# Nanobody variants against a Coprobacter four-helix bundle protein

The target is a four-helix bundle protein from Coprobacter: MNRKELMLQSQSVTQIATDLIKNTNTPSFTVIFMQQFTNSIITTGGLIDAICMDYASVNTPKRLNTAIEELHKAIHIIQMLSQASAINVTLAKAFFEQSSELLKLILTGIYEFQNKKSPVQQEL

The starting nanobody, numbered sequentially along its chain: EVQLVESGGGLVQPGRSLTLSCAASGFTISNAIMGWYRQAPGKQRELVAAIVVVLRSYADSVKGRFTISRDNAKNSIYLQMNSLRPEDTALYYCALFRFLREGGGTLLITYWGQGTQVTVSS

Every structure and outcome here comes from computing and comparing predicted complexes, not from measurement.

## Thr110 to Asn

Can one small polar residue replace another, with Thr110 to Asn in the binder's CDR3? Predicted binding is far weaker. The threonine hydrogen-bonds to target Gln114, whereas the asparagine variant cannot be placed reliably on the target. Polarity alone is apparently not enough here.

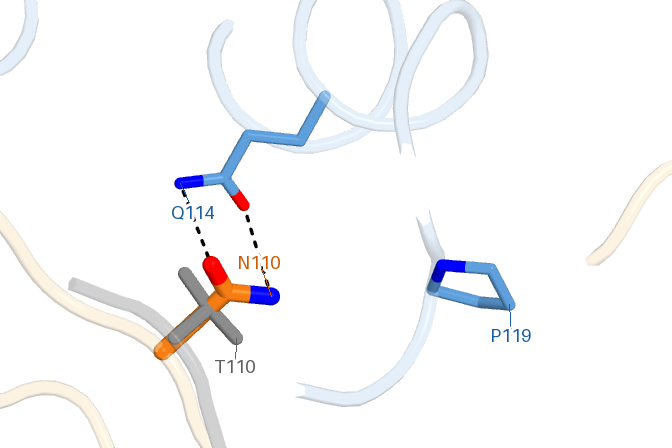
Thr110 to Asn, with the old side chain in gray, the new one in orange, and target Gln114 and Pro119 in blue. The close-ups each come from a single predicted structure, whose polar contacts are dashed; the text follows the consensus of the predictions, so the two can differ.

## Arg101 to Glu

What happens when Arg101 to Glu reverses a charge in CDR3? Predicted affinity is essentially unchanged, so the starting design remains the current lead. Arginine forms a salt bridge with target Glu69 but also sits near the positive Lys73, while glutamate makes no lasting contact. The attraction and repulsion may roughly cancel.

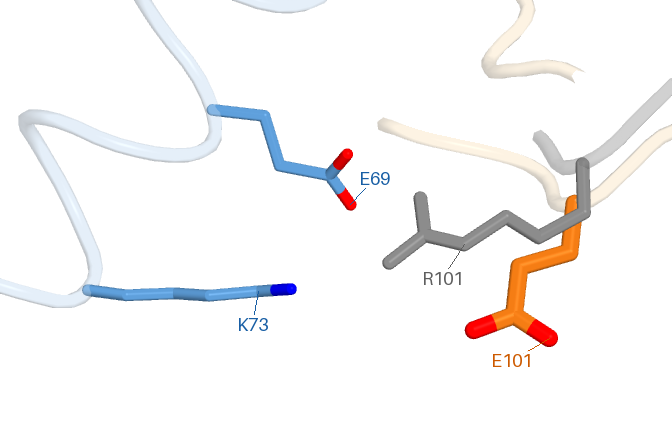
Arg101 to Glu, with target Glu69 and Lys73.

## Phe99 to Tyr

How much does a hydroxyl matter in the CDR3 mutation Phe99 to Tyr? It is expected to enhance affinity greatly, and this variant becomes the current lead. Phenylalanine rests against target Ile68 and Glu69. Tyrosine keeps the Glu69 contact and trades Ile68 for a hydrogen bond to target His72, a likely source of the gain.

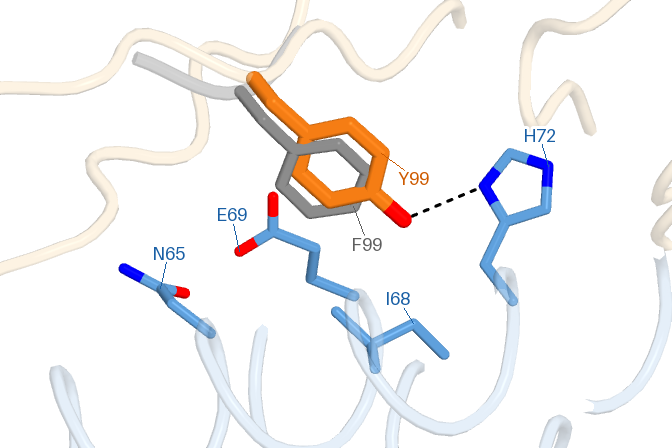
Phe99 to Tyr, with target Ile68, Glu69 and His72.

## Leu55 to Phe

How does a larger hydrophobic group fare in CDR2, with Leu55 to Phe? Predicted affinity is lower. Leucine nestles among target Ile75, Phe96, Ser99 and Ser100, of which phenylalanine retains only Phe96. Binder Asp60 also loses its salt bridge to target Lys104, suggesting that the ring fits poorly and shifts its neighbors.

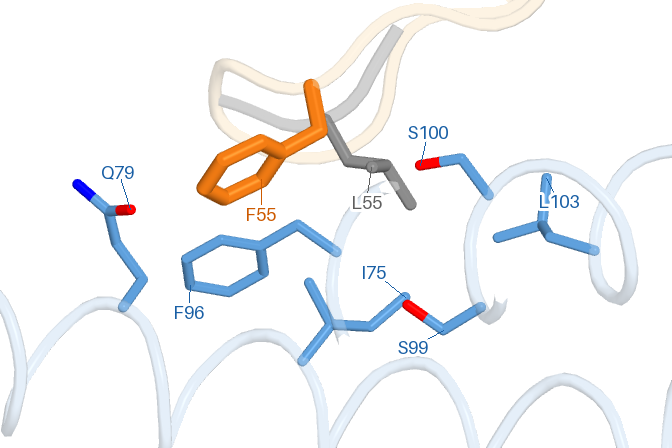
Leu55 to Phe, with target Ile75, Phe96, Ser99 and Ser100.

## Thr106 to Gln

What does a longer polar side chain do in CDR3, with Thr106 to Gln? The mutation is computed to be unfavorable. Both residues hydrogen-bond to target Glu69, so the contacts offer no clear explanation. Holding the more flexible glutamine in place may cost more.

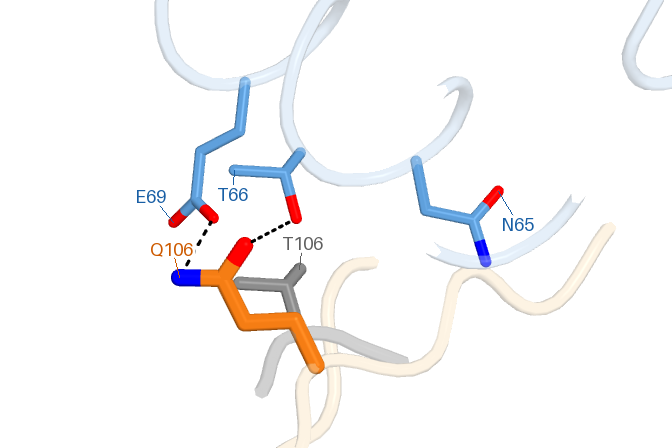
Thr106 to Gln, with target Asn65, Thr66 and Glu69.

## Tyr99 to Ile

Suppose Tyr99 to Ile swaps the CDR3 ring for a branched chain: what follows? Predicted binding is weaker. Isoleucine still touches target Glu69 but cannot hydrogen-bond to His72, and the backbone of binder Leu108 loses its bond to target Gln114. Either loss could contribute.

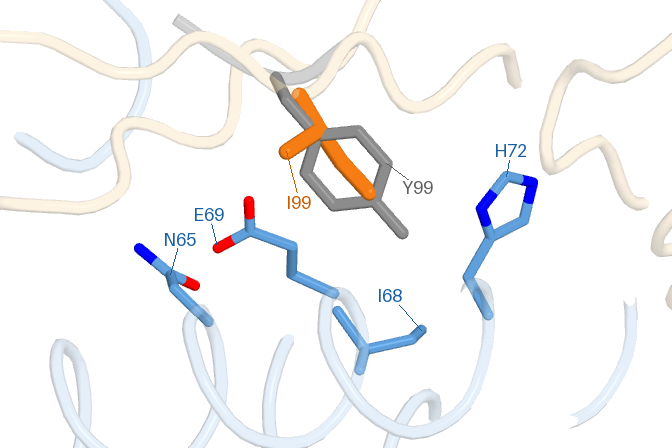
Tyr99 to Ile, with target Ile68, Glu69 and His72.

## Phe97 to Tyr

What comes of adding a hydroxyl elsewhere in CDR3, with Phe97 to Tyr? Predicted affinity is higher, and Tyr97 joins Tyr99 in the current lead. Both rings lie against target Leu107 and no new hydrogen bond to the target appears, so the contacts leave this gain unexplained.

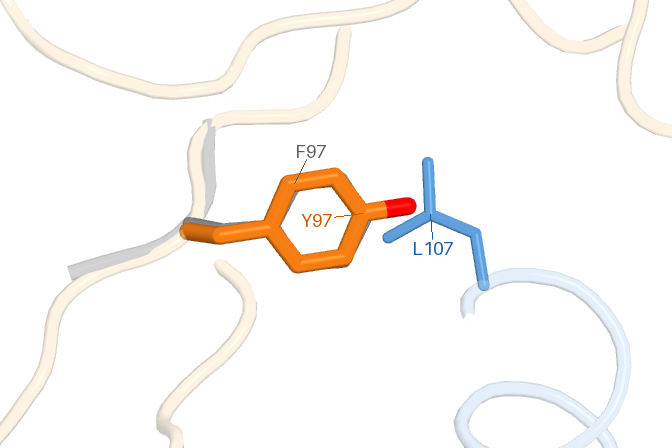
Phe97 to Tyr, with target Leu107.

## Val52 to Lys

How does CDR2 respond to a positive charge, with Val52 to Lys? This is expected to reduce affinity sharply. Valine sits against target His72, Ile75 and Leu103, and with lysine no dependable binding arrangement emerges. A long, charged side chain probably suits this largely nonpolar patch poorly.

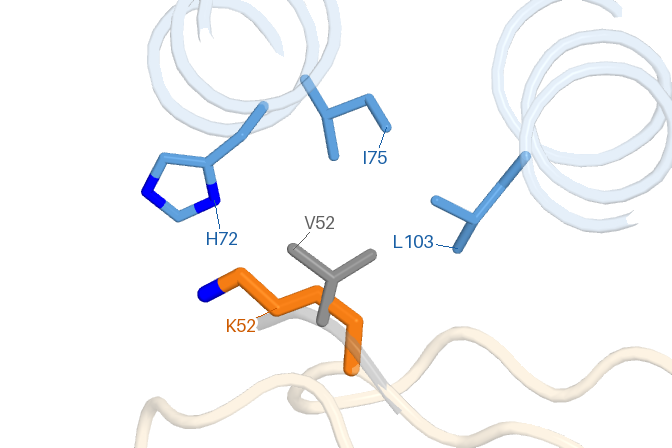
Val52 to Lys, with target His72, Ile75 and Leu103.

## Leu108 to Ser

What if Leu108 to Ser makes a CDR3 residue small and polar? Predicted binding is much weaker. Leucine contacts target Asn65 and Ile110 while its backbone bonds to Gln114. The serine variant's position on the target is uncertain, plausibly because that side-chain packing is needed to anchor the loop.

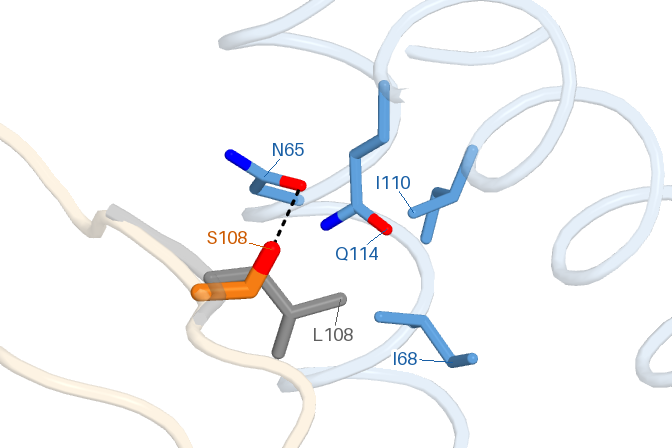
Leu108 to Ser, with target Asn65, Ile110 and Gln114.

## Ala32 to Asp

Does Ala32 to Asp, in CDR1, make a difference? It is computed to be unfavorable. Alanine and aspartate each only graze target His72, so direct contacts do not account for the result. The charge might be costly to shield from water, or might disturb the loop.

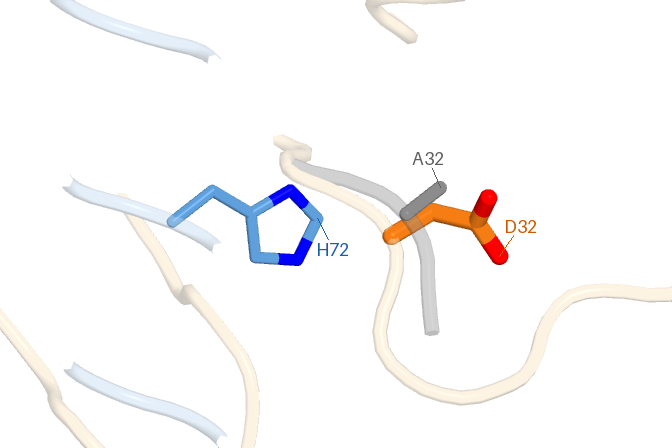
Ala32 to Asp, with target His72.

## Tyr99 to Phe

With the binder's Tyr97 now in place, what does Tyr99 to Phe do? Predicted affinity is lower. Phenylalanine regains contact with target Ile68 and keeps Glu69, but gives up the hydrogen bond to His72. The bond again appears to be worth more than the extra packing.

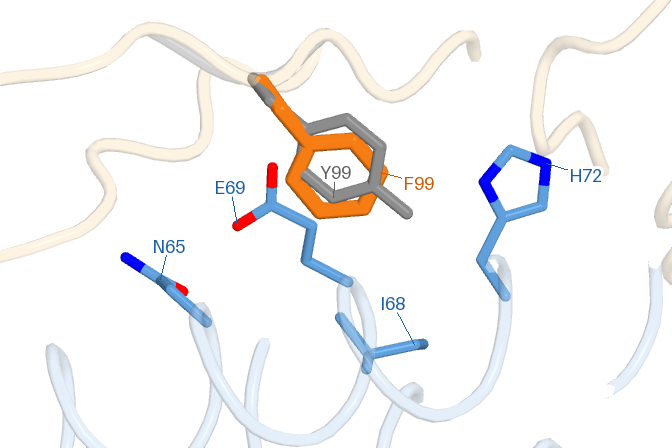
Tyr99 to Phe, with target Ile68, Glu69 and His72.

## Tyr99 to Leu

How does a different aliphatic shape compare, with Tyr99 to Leu? The mutation is expected to reduce affinity. Leucine preserves the contact with target Glu69 but not the bond to His72. Isoleucine, phenylalanine and leucine all lack tyrosine's hydroxyl, which points to that group as the useful feature.

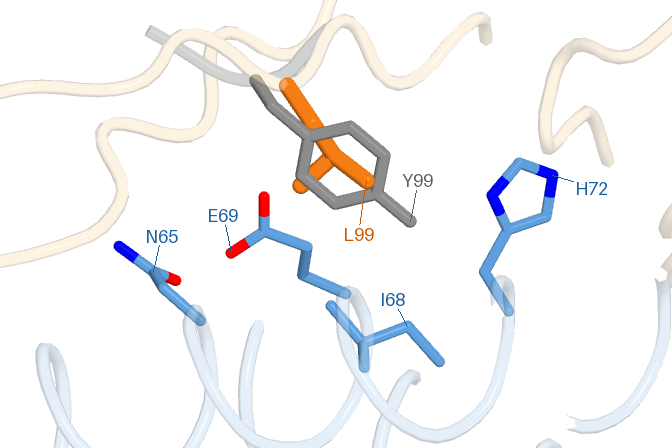
Tyr99 to Leu, with target Ile68, Glu69 and His72.

## Tyr58 to Trp

What does a bigger ring bring to CDR2, with Tyr58 to Trp? Predicted binding is weaker in this round. Either residue bonds to target Lys104 through its backbone, but the neighboring binder Ser57 loses its hydrogen bond to the backbone of target Ser100. The effect may therefore be indirect.

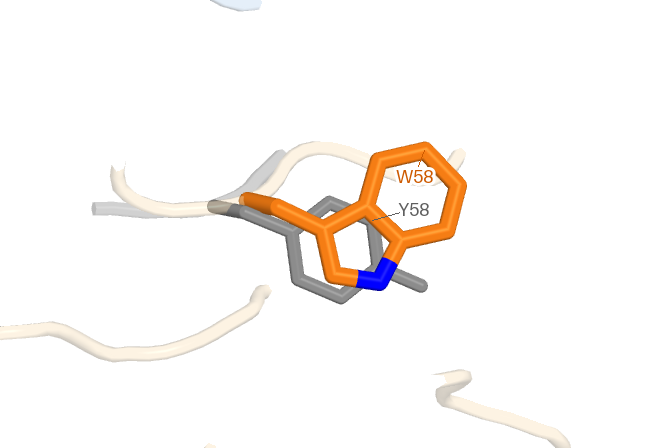
Tyr58 to Trp, with no target residue near enough to be drawn.

## Arg101 to Ser

What happens if Arg101 to Ser simply removes the CDR3 charge? The mutation is computed to be about neutral, and arginine stays. Serine has no persistent contact, losing both the salt bridge to target Glu69 and the repulsion from Lys73. As with glutamate, this suggests that arginine contributes little overall.

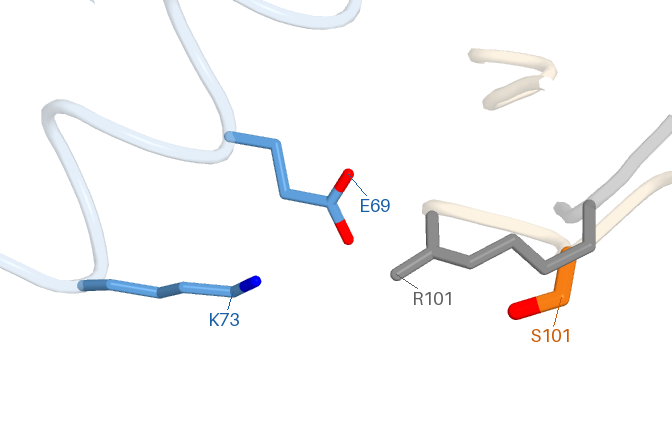
Arg101 to Ser, with target Glu69 and Lys73.

## Val53 to Gly

And if Val53 to Gly removes a CDR2 side chain altogether? Predicted binding is stronger, and Gly53 enters the current lead. Valine leans on target His76 and Gln79, whereas glycine hardly reaches Gln79. Next door, however, binder Val54 gains a backbone hydrogen bond to target Gln79 and packing against Phe96. Glycine's small size and flexibility may let the loop settle more closely.

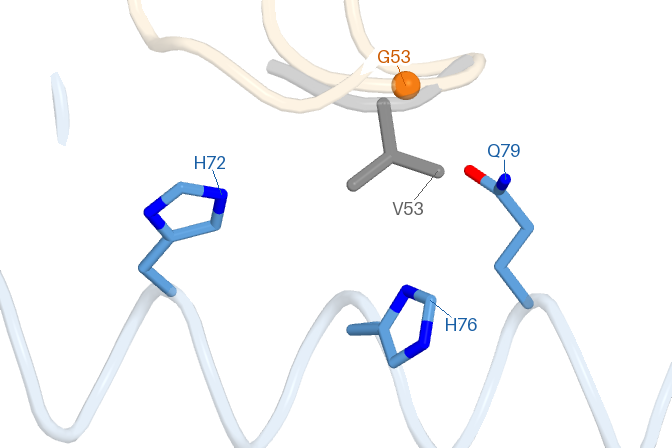
Val53 to Gly, with target His72, His76 and Gln79.

## Leu108 to Val

How does a shorter hydrophobic residue do in CDR3, with Leu108 to Val? Predicted affinity holds about level, and leucine is retained. Valine loses target Ile110 but keeps Asn65 and makes a backbone bond to Gln114, while binder Thr106 gains contacts with target Asn65. These changes may offset each other, and the contrast with serine suggests that nonpolar bulk matters here.

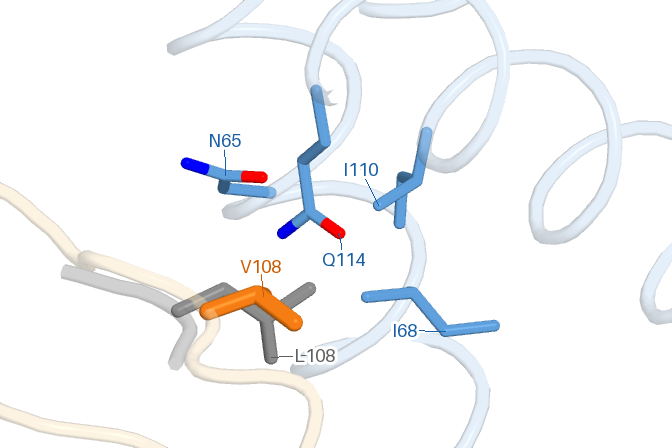
Leu108 to Val, with target Asn65, Ile110 and Gln114.

## Tyr97 to Lys

What results when Tyr97 to Lys exchanges a CDR3 ring for a charged chain? The mutation is computed to be strongly unfavorable. Tyrosine rests on target Leu107, while the lysine variant yields no trustworthy model of the complex. That hydrophobic surface likely prefers an aromatic partner to a charge.

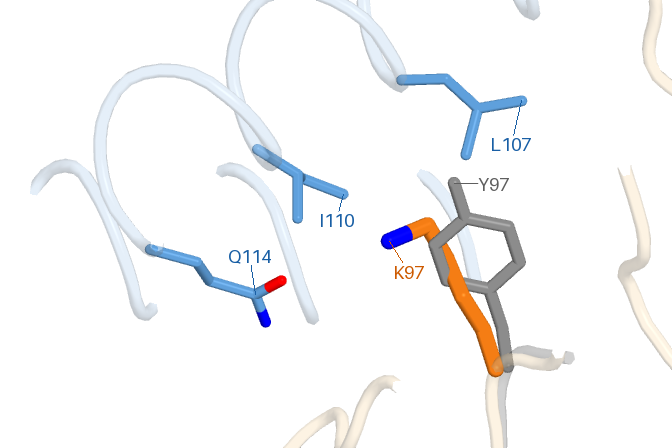
Tyr97 to Lys, with target Leu107, Ile110 and Gln114.

## Leu107 to Val

Does the CDR3 mutation Leu107 to Val alter how the binder fares? Predicted binding is much the same, so the mutation is not carried forward. Both side chains merely brush target Asn65, which is consistent with a position at the margin of the interface.

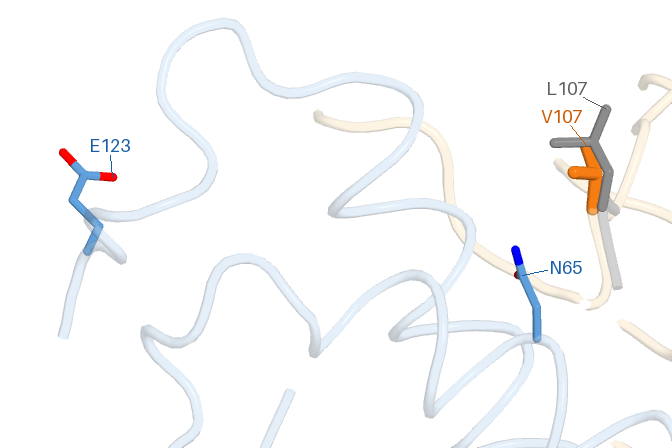
Binder Leu107 to Val, with target Asn65 and Glu123.

## The resulting design and what the predictions favor

The best design overall combines Val53 to Gly, Phe97 to Tyr and Phe99 to Tyr, and its predicted binding is far stronger than that of the starting nanobody.

Its sequence: EVQLVESGGGLVQPGRSLTLSCAASGFTISNAIMGWYRQAPGKQRELVAAIVGVLRSYADSVKGRFTISRDNAKNSIYLQMNSLRPEDTALYYCALYRYLREGGGTLLITYWGQGTQVTVSS

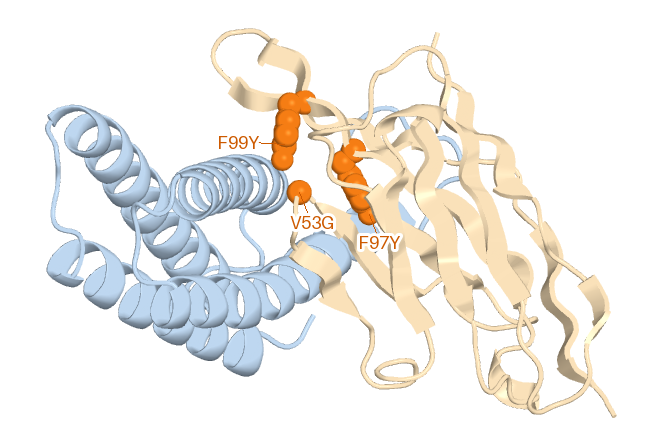
The whole final complex, with the target in pale blue, the binder in pale orange, and side chains that differ from the start as orange spheres.

Against this helical face, the predictions favor a CDR3 that combines packing with well-placed hydrogen bonds. That means tyrosine at binder position 99 to reach target His72, tyrosine at 97 against target Leu107, and leucine or valine at 108 beside target Asn65. Threonines at binder positions 106 and 110, bonded to target Glu69 and Gln114 respectively, are preferred over the amides tried. Binder positions 101 and 107 tolerate the mutations tested.

In CDR2, they favor valine at 52 against target His72, leucine at 55 by target Ile75 and Phe96, and glycine at 53, which seems to help binder Val54 engage the target. The modelled interface also uses the framework, which covers target Tyr111 and forms salt bridges with target Glu101 and Lys104, though no round mutates those framework positions.

On the binder, the predictions argue most strongly against lysine at 52 or 97, serine at 108 and asparagine at 110. They also disfavor losing the hydroxyl at 99, adding aromatic bulk at 55 or 58, and placing aspartate at 32.